Designing a minibinder against ribonuclease VapC9

The target is ribonuclease VapC9 from Euryarchaeota, with the sequence: METDRNGDTDRVTILIDTNAFLMASQFKIDLLDELKWMLGSVRIVVPEIVIKELEGLAKGRGNHAASARLGLQFARRCEIIKSSGDSAPDDQILLSAKDLNCGVVTNDRRLRGQVLSAGLPVVCLAGKQKLELIRR

The starting minibinder is: QRLSSSDVRRISARRGPNYLAVRIEMANGIVIMYFPAGDANPDDIADEIVEDEGFDDEVRERILRALRRQ

Backbone model:
């Protein structure tokens, strides 16, 4: 059943990178719930490379590893998509975003620039306890 | 230069467990700002948002109205 929306799409797809999961854990926010409030009906996807990175980080000690373990719990509840094994992680994320024509949740400034240059939106978690959707 | 009320499509707020959040939808983006729930003075919150985002007084009043609904 269609809903009355103030946008031109029925459902937004958003891809979450590794550092976004880590930062969301540190901010003590439910990133998935906040993305739904921000974007409405949303398909949230996580590339396999992000899962692998979180698994690696989760094996360590300290607060960084604890953040990774929590982030991994959230990531495993999302739709996991295949990613190329030949490219660097940021390149795989960018290629996946282009292939799906979707936005990316990231705090990496270089990846943000690449995604925006491709005409795709970015969601960032800012240091003022702020979540921002940026286009073009 | 300030962002005017015509640049802001929608303002909403909601209360979380330990925070108050204000969602501002503009033509070119969306921002959600989070504030500690314990000292949630609407005038101070509106002032901080306006200063941070560069909004005008009309937007400030729209923020206050959204906060009063909480």
């Amino acid at each position: 059943m269609e809903t009355d929306r103030n946008g031109d799409t029925d459902r937004v797809t958003i891809l979450i990178d590794t550092n976004a999961f880590l930062m969301a854990s540190q901010f003590k926010i439910d990133l998935l719930d906040e993305l739904k409030w921000m974007l409405g009906s949303v398909r949230i996807v996580v590339p396999e490379i992000v899962i692998k990175e979180l698994e690696g980080l989760a094996k360590g000690r300290g607060n960084h590893a604890a953040s990774a373990r929590l982030g991994l719990q959230f990531a495993r509840r999302c739709e996991i998509i295949k990613s190329s094994g030949d490219s660097a992680p940021d390149d795989q994320i960018l290629l996946s975003a282009k292939d799906l024509n979707c936005g990316v949740v990231t705090n990496d400034r270089r990846l943000r620039g690449q995604v925006l240059s491709a005409g795709l939106p970015v969601v960032c978690l800012a240091g003022k306890q702020k979540l921002e959707l940026i286009r073009r | 230069q300030r962002l005017s009320s015509s640049d802001v499509r929608r303002i909403s707020a909601r209360r979380g467990p330990n925070y108050l959040a204000v969602r501002i939808e503009m033509a070119n983006g969306i921002v959600i700002m989070y504030f500690p729930a314990g000292d949630a003075n609407p005038d101070d919150i509106a002032d901080e948002i306006v200063e941070d985002e560069g909004f005008d007084d009309e937007v400030r009043e729209r923020i206050l109205r959204a906060l009063r609904r909480q």

All structures and outcomes here are computed predictions, and none has been tested by experiment.

Round 1 makes G16K, and the variant is predicted to associate with the target more readily than the starting design. Gly16, on the binder's first strand, has no stable contact with the target, whereas Lys16 forms a salt bridge with target Asp33. Binder Tyr19 also comes to rest against target Glu34, and binder Tyr34 against target Lys130 and Leu131. A positive charge beside an acidic stretch of helix is the likely source of the gain. This variant becomes the working design.

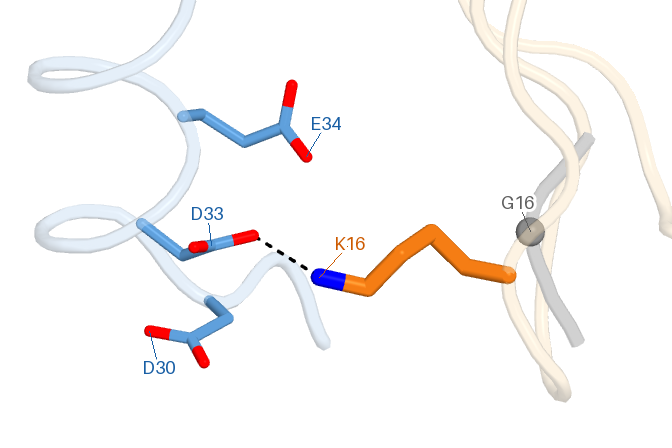
G16K near target Asp30, Asp33 and Glu34, with the old residue in gray, the new side chain in orange and target residues in blue. Dashes in these pictures mark polar contacts in a single prediction; the text counts only contacts that most of the models share.

In round 2, consider R14I, which is predicted to worsen binding sharply. Arg14, also on the binder's first strand, forms salt bridges with target Asp33 and Glu34 and lies against target Trp37. Isoleucine keeps the tryptophan contact but cannot pair with either acid. Binder Lys16 picks up a bridge to target Glu34, apparently too little to compensate. Arg14 stays.

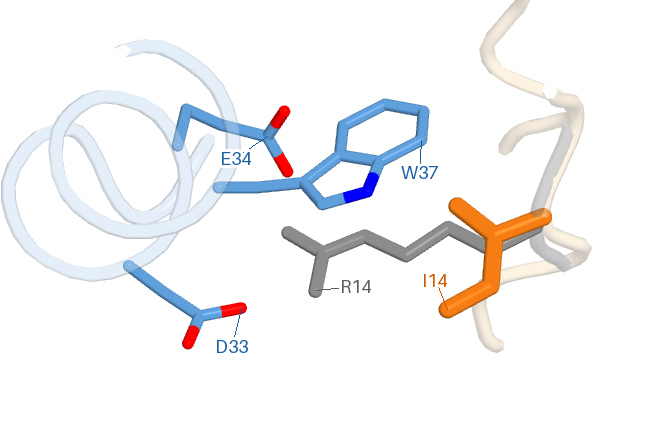
R14I with target Asp33, Glu34 and Trp37.

For G29T, in round 3, predicted binding to the target is higher. Gly29 sits in a binder loop and only grazes target Leu133 and Arg135. Thr29 makes a hydrogen bond to the backbone of that leucine, and nearby binder Val31 gains contact with target Glu132. The new bond plausibly secures the loop leading into the binder's third strand, which pairs with a target strand. G29T joins G16K in the working design.

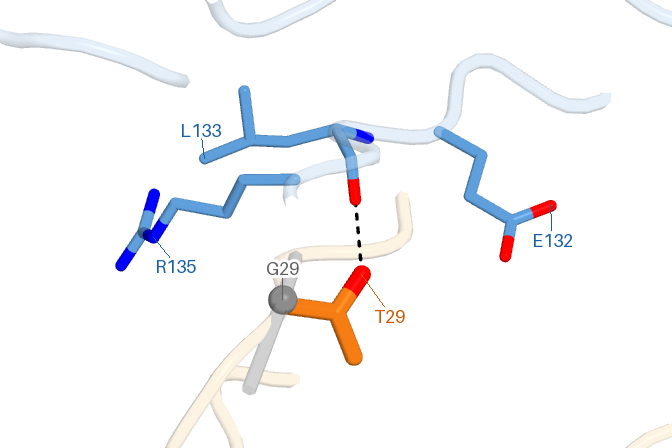
G29T with target Glu132, Leu133 and Arg135.

With Y34P included in round 4, the binder is expected to track the working design closely. Tyr34, on the third strand, touches target Ile29, Glu34, Gln129, Lys130 and Leu131, with a hydrogen bond to Glu34 and a backbone pairing with Gln129. Proline, which has no backbone NH, makes neither bond and touches only Ile29 and Gln129. Binder Arg14 also loses both salt bridges, while binder Ile32 gains contact with target Glu34. The contacts do not explain why so many losses cost so little, and they caution against reducing Arg14's value to its bridges. Tyr34 stays.

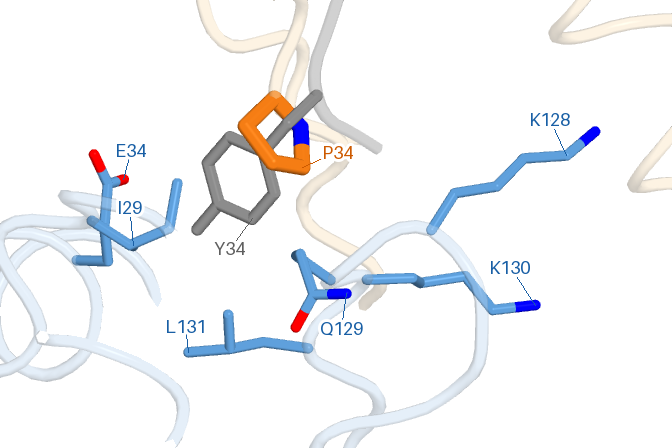
Y34P with target Ile29, Glu34 and Lys128 through Leu131.

Computed for T29N in round 5: essentially unaltered binding. In the binder loop, threonine's hydrogen bond to the backbone of target Leu133 gives way to one from asparagine to target Glu132. One small polar residue seems able to stand in for another here, even with a different partner. The working design keeps Thr29.

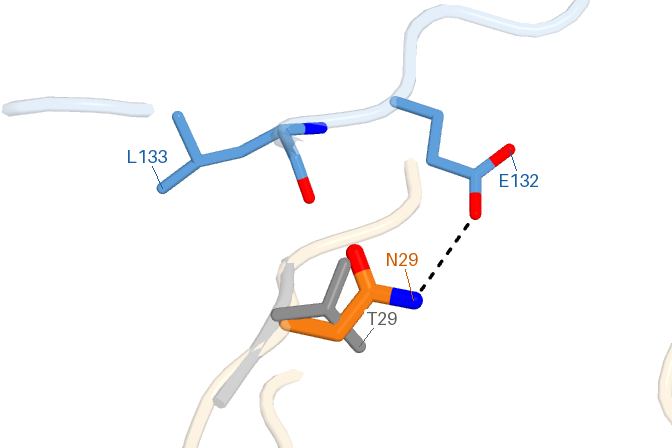
T29N beside target Glu132 and Leu133.

Round 6 makes Y34K, a variant predicted to associate about as readily as the working design. Lysine keeps the backbone pairing with target Gln129, replaces tyrosine's hydrogen bond to target Glu34 with a salt bridge, and bonds to the backbone of target Lys128. It covers less surface, however, and binder Arg14 and Tyr19 both lose hold of Glu34. Farther off, binder Asn28 gains a backbone bond with target Arg135. Gains and losses appear to cancel, and the replacement is not kept.

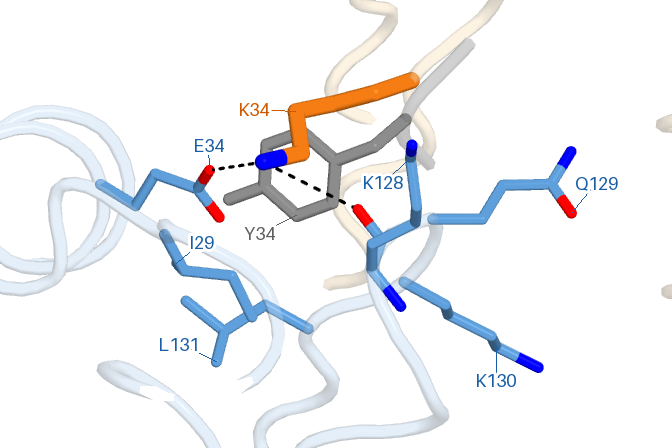
Y34K with target Ile29, Glu34 and Lys128 through Leu131.

In round 7, consider V31T, which is predicted to leave binding much as it is. Val31, on the binder's third strand, rests against target Lys130 and Glu132, while threonine keeps only the lysine contact. Both residues are beta-branched, similar in size and well suited to strands, which may be why the exchange matters little. Val31 stays.

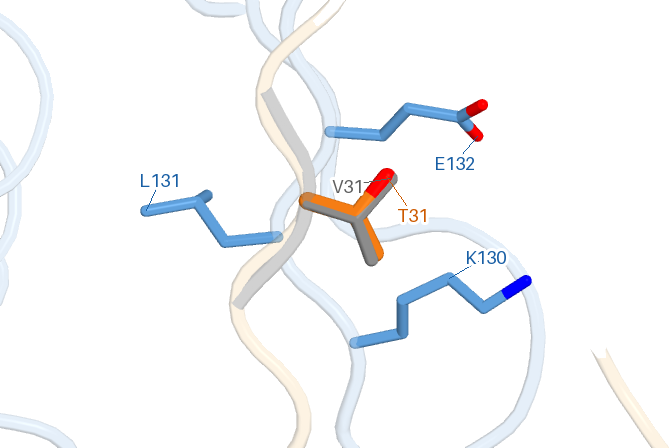
V31T alongside target Lys130, Leu131 and Glu132.

For I32T, in round 8, predicted binding is roughly steady. Ile32, on the third strand, meets a hydrophobic cluster of target Trp37, Met38 and Leu131. The smaller threonine keeps the backbone bond with Leu131, but its side chain reaches only Trp37. Meanwhile binder Ser12 settles against that tryptophan and binder Lys16 adds a salt bridge with target Asp30, perhaps offsetting the lost packing. The working design retains Ile32.

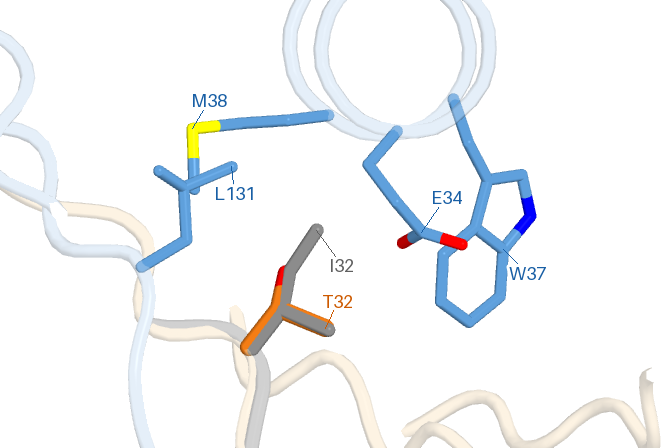
I32T with target Glu34, Trp37, Met38 and Leu131.

With M33Y in place in round 9, the binder is expected to perform about like the working design. Methionine at this third-strand position lies against target Lys130, and tyrosine does the same. The aromatic ring finds no additional partner, which fits the lack of change. The replacement is not carried forward.

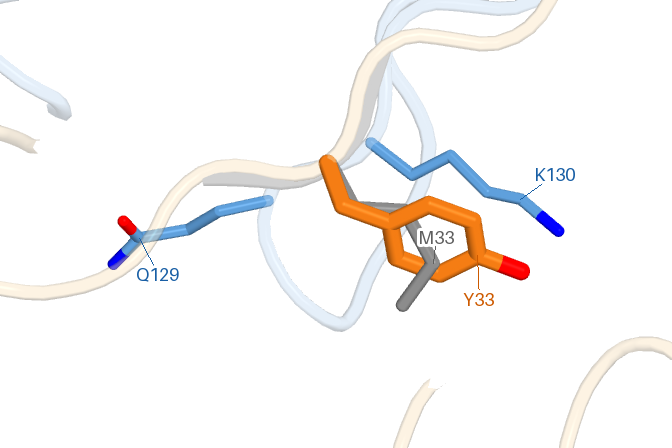
M33Y beside target Gln129 and Lys130.

Computed for A21Y+R23Y in round 10: much weaker binding. Both positions lie on the binder's second strand and touch target Trp37. Arg23 also hydrogen bonds to the backbone of target Trp37 and Met38, which Tyr23 does not. Tyr21 extends to target Glu34, while binder Arg14 and Tyr19 lose their contacts with that acid, and Tyr19 bonds instead to the backbone of target Phe27. Crowding around Glu34 and the lost arginine bonds are both plausible causes, and the pair cannot separate them. Neither replacement is kept.

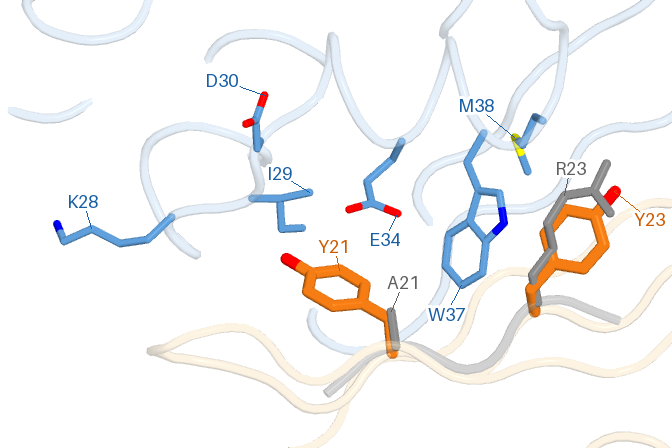
A21Y+R23Y with target residues including Glu34, Trp37 and Met38.

Round 11 makes K16E+T29V, and this variant is predicted to associate far less readily than the working design. It cannot be placed reliably on the target, so its contacts are unknown. Chemically, glutamate puts a negative charge where binder Lys16 pairs with target Asp33, and valine lacks the hydroxyl of binder Thr29, the residue that bonds to target Leu133. Either change could contribute, and both are dropped.

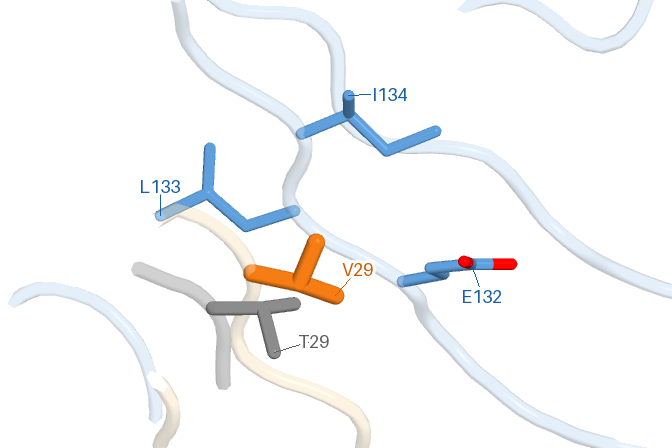
T29V with target Glu132, Leu133 and Ile134.

In round 12, consider K16V+Y34L, which is predicted to worsen binding greatly. Val16 gives up the salt bridge to target Asp33 and finds no lasting contact. Leu34 keeps the backbone bond with target Gln129 but touches only that residue and target Ile29. Binder Arg14 also loses target Asp33, and binder Ile32 loses its packing with target Leu131. Since position 34 tolerates proline and lysine, suspicion falls on the loss of Lys16, though neither replacement is tested alone. The working design is unchanged.

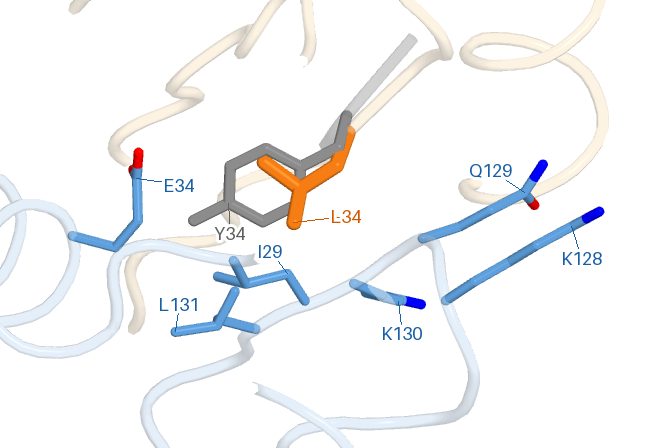
Y34L with target Ile29, Glu34 and Lys128 through Leu131.

For I32G, in round 13, predicted binding is lower. Glycine preserves the backbone bond with target Leu131 but has no side chain to set against target Trp37, Met38 and Leu131. The hydrogen bond from binder Tyr34 to target Glu34 and the bridge from binder Asp52 to target Lys130 also go, although binder Ser12 and Arg23 gain some packing. Taken with the tolerated threonine, this suggests that the position needs at least a modest side chain, to cover Trp37 or to stiffen the strand. Ile32 stays.

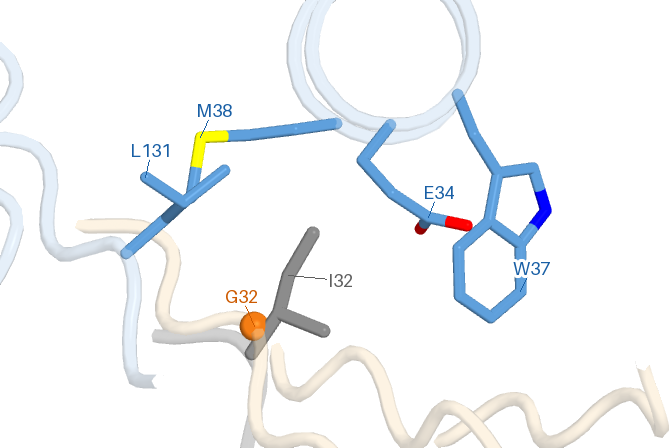
I32G with target Glu34, Trp37, Met38 and Leu131.

With N28Q included in round 14, the binder is expected to stay level with the working design. Asn28, in the binder loop, only brushes target Arg135, and glutamine does no more despite its extra methylene. Lengthening the amide seems to offer nothing at this edge of the interface, and Asn28 remains.

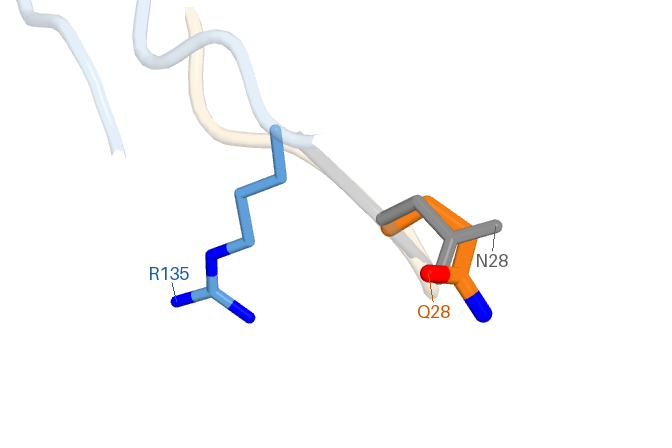
N28Q near target Arg135.

Computed for Y19N+A21N in round 15: far weaker binding. On the binder's second strand, Tyr19 lies against target Ile29 and Glu34 and hydrogen bonds to the latter, while the shorter Asn19 has no consistent contact. Asn21 still touches target Trp37, as alanine does. The missing tyrosine contacts are the most visible explanation, but asparagine is also a poor strand former, and either replacement may share the blame. Both are discarded.

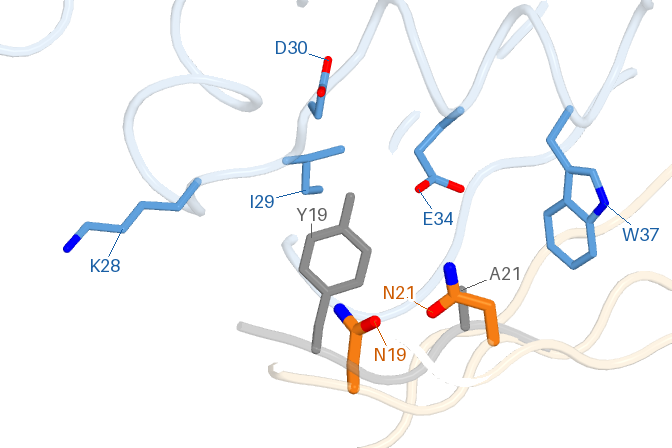
Y19N+A21N with target residues including Ile29, Glu34 and Trp37.

Round 16 makes R14V, a variant predicted to associate much less readily than the working design. Like isoleucine in round 2, valine keeps contact with target Trp37 and forfeits the salt bridges to target Asp33 and Glu34. The two results suggest that hydrophobic contact is not enough at binder position 14, and that arginine's reach and positive charge suit this acidic surface. Arg14 stays.

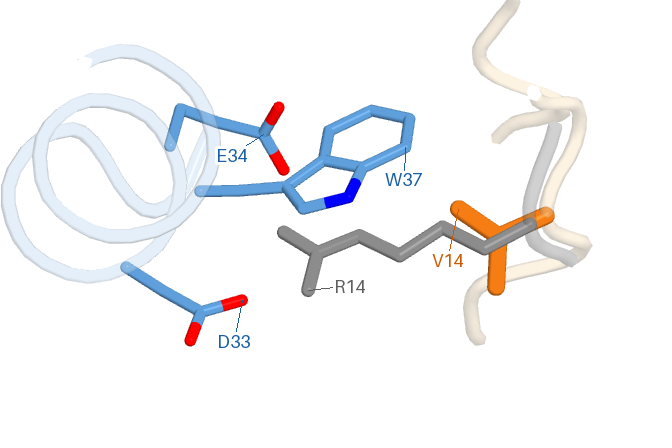
R14V with target Asp33, Glu34 and Trp37.

In round 17, consider S12R+M33R, which is predicted to improve binding. On the binder's first strand, Arg12 only skims target Trp37, as serine does. On the third, Arg33 keeps methionine's contact with target Lys130 and adds a hydrogen bond to the backbone of target Gln129. Binder Lys16 gains a salt bridge with target Asp30, while binder Asp52 loses its bridge to target Lys130. The direct contacts point toward M33R, but neither replacement is isolated, so the gain belongs to the pair. Both are kept.

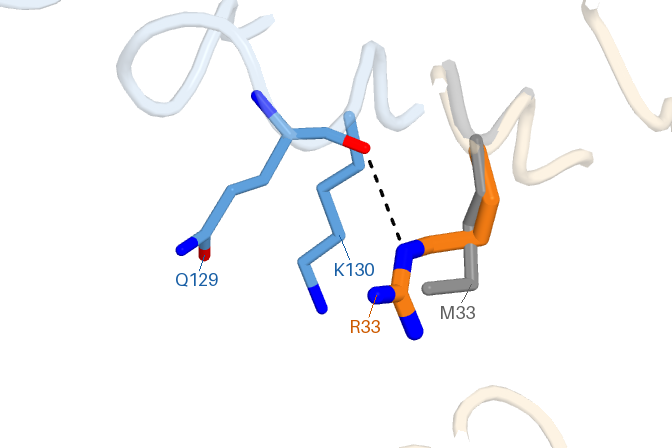
M33R beside target Gln129 and Lys130.

The best design overall is S12R+G16K+G29T+M33R, which is predicted to bind far better than the starting design and has a confidently modelled interface. Its sequence is: QRLSSSDVRRIRARRKPNYLAVRIEMANTIVIRYFPAGDANPDDIADEIVEDEGFDDEVRERILRALRRQ

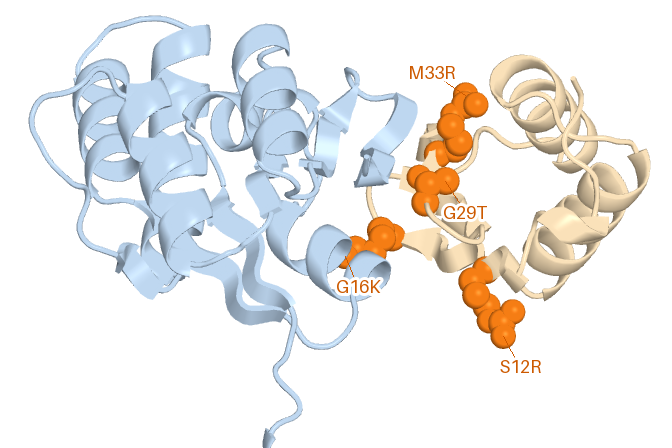
The whole final complex, with the target in pale blue, the binder in pale orange and the side chains of S12R+G16K+G29T+M33R as orange spheres.

The predictions favor a binder that faces target Asp30, Asp33 and Glu34 with long, positively charged side chains, here Arg14 and Lys16. On the binder's second strand they favor Tyr19 against target Ile29 and Glu34, a small Ala21 against target Trp37, and Arg23 bonding to the backbone of target Trp37 and Met38, although these three are tested only in pairs.

They also favor a third strand whose positions 30, 32 and 34 pair with the backbone of target Leu133, Leu131 and Gln129. Binder position 32 does best with a side chain that reaches target Trp37, such as isoleucine or threonine, and loop position 29 with a small hydrogen-bonding residue, such as threonine or asparagine. Arginines at binder positions 12 and 33 help as a pair, while positions 28, 31 and 34 tolerate the single replacements tried. The predictions argue against aliphatic residues at binder position 14 and glycine at 32 and, on the less direct evidence of paired replacements, against acidic or hydrophobic residues at 16, larger residues at 21, and the loss of Tyr19 or Arg23.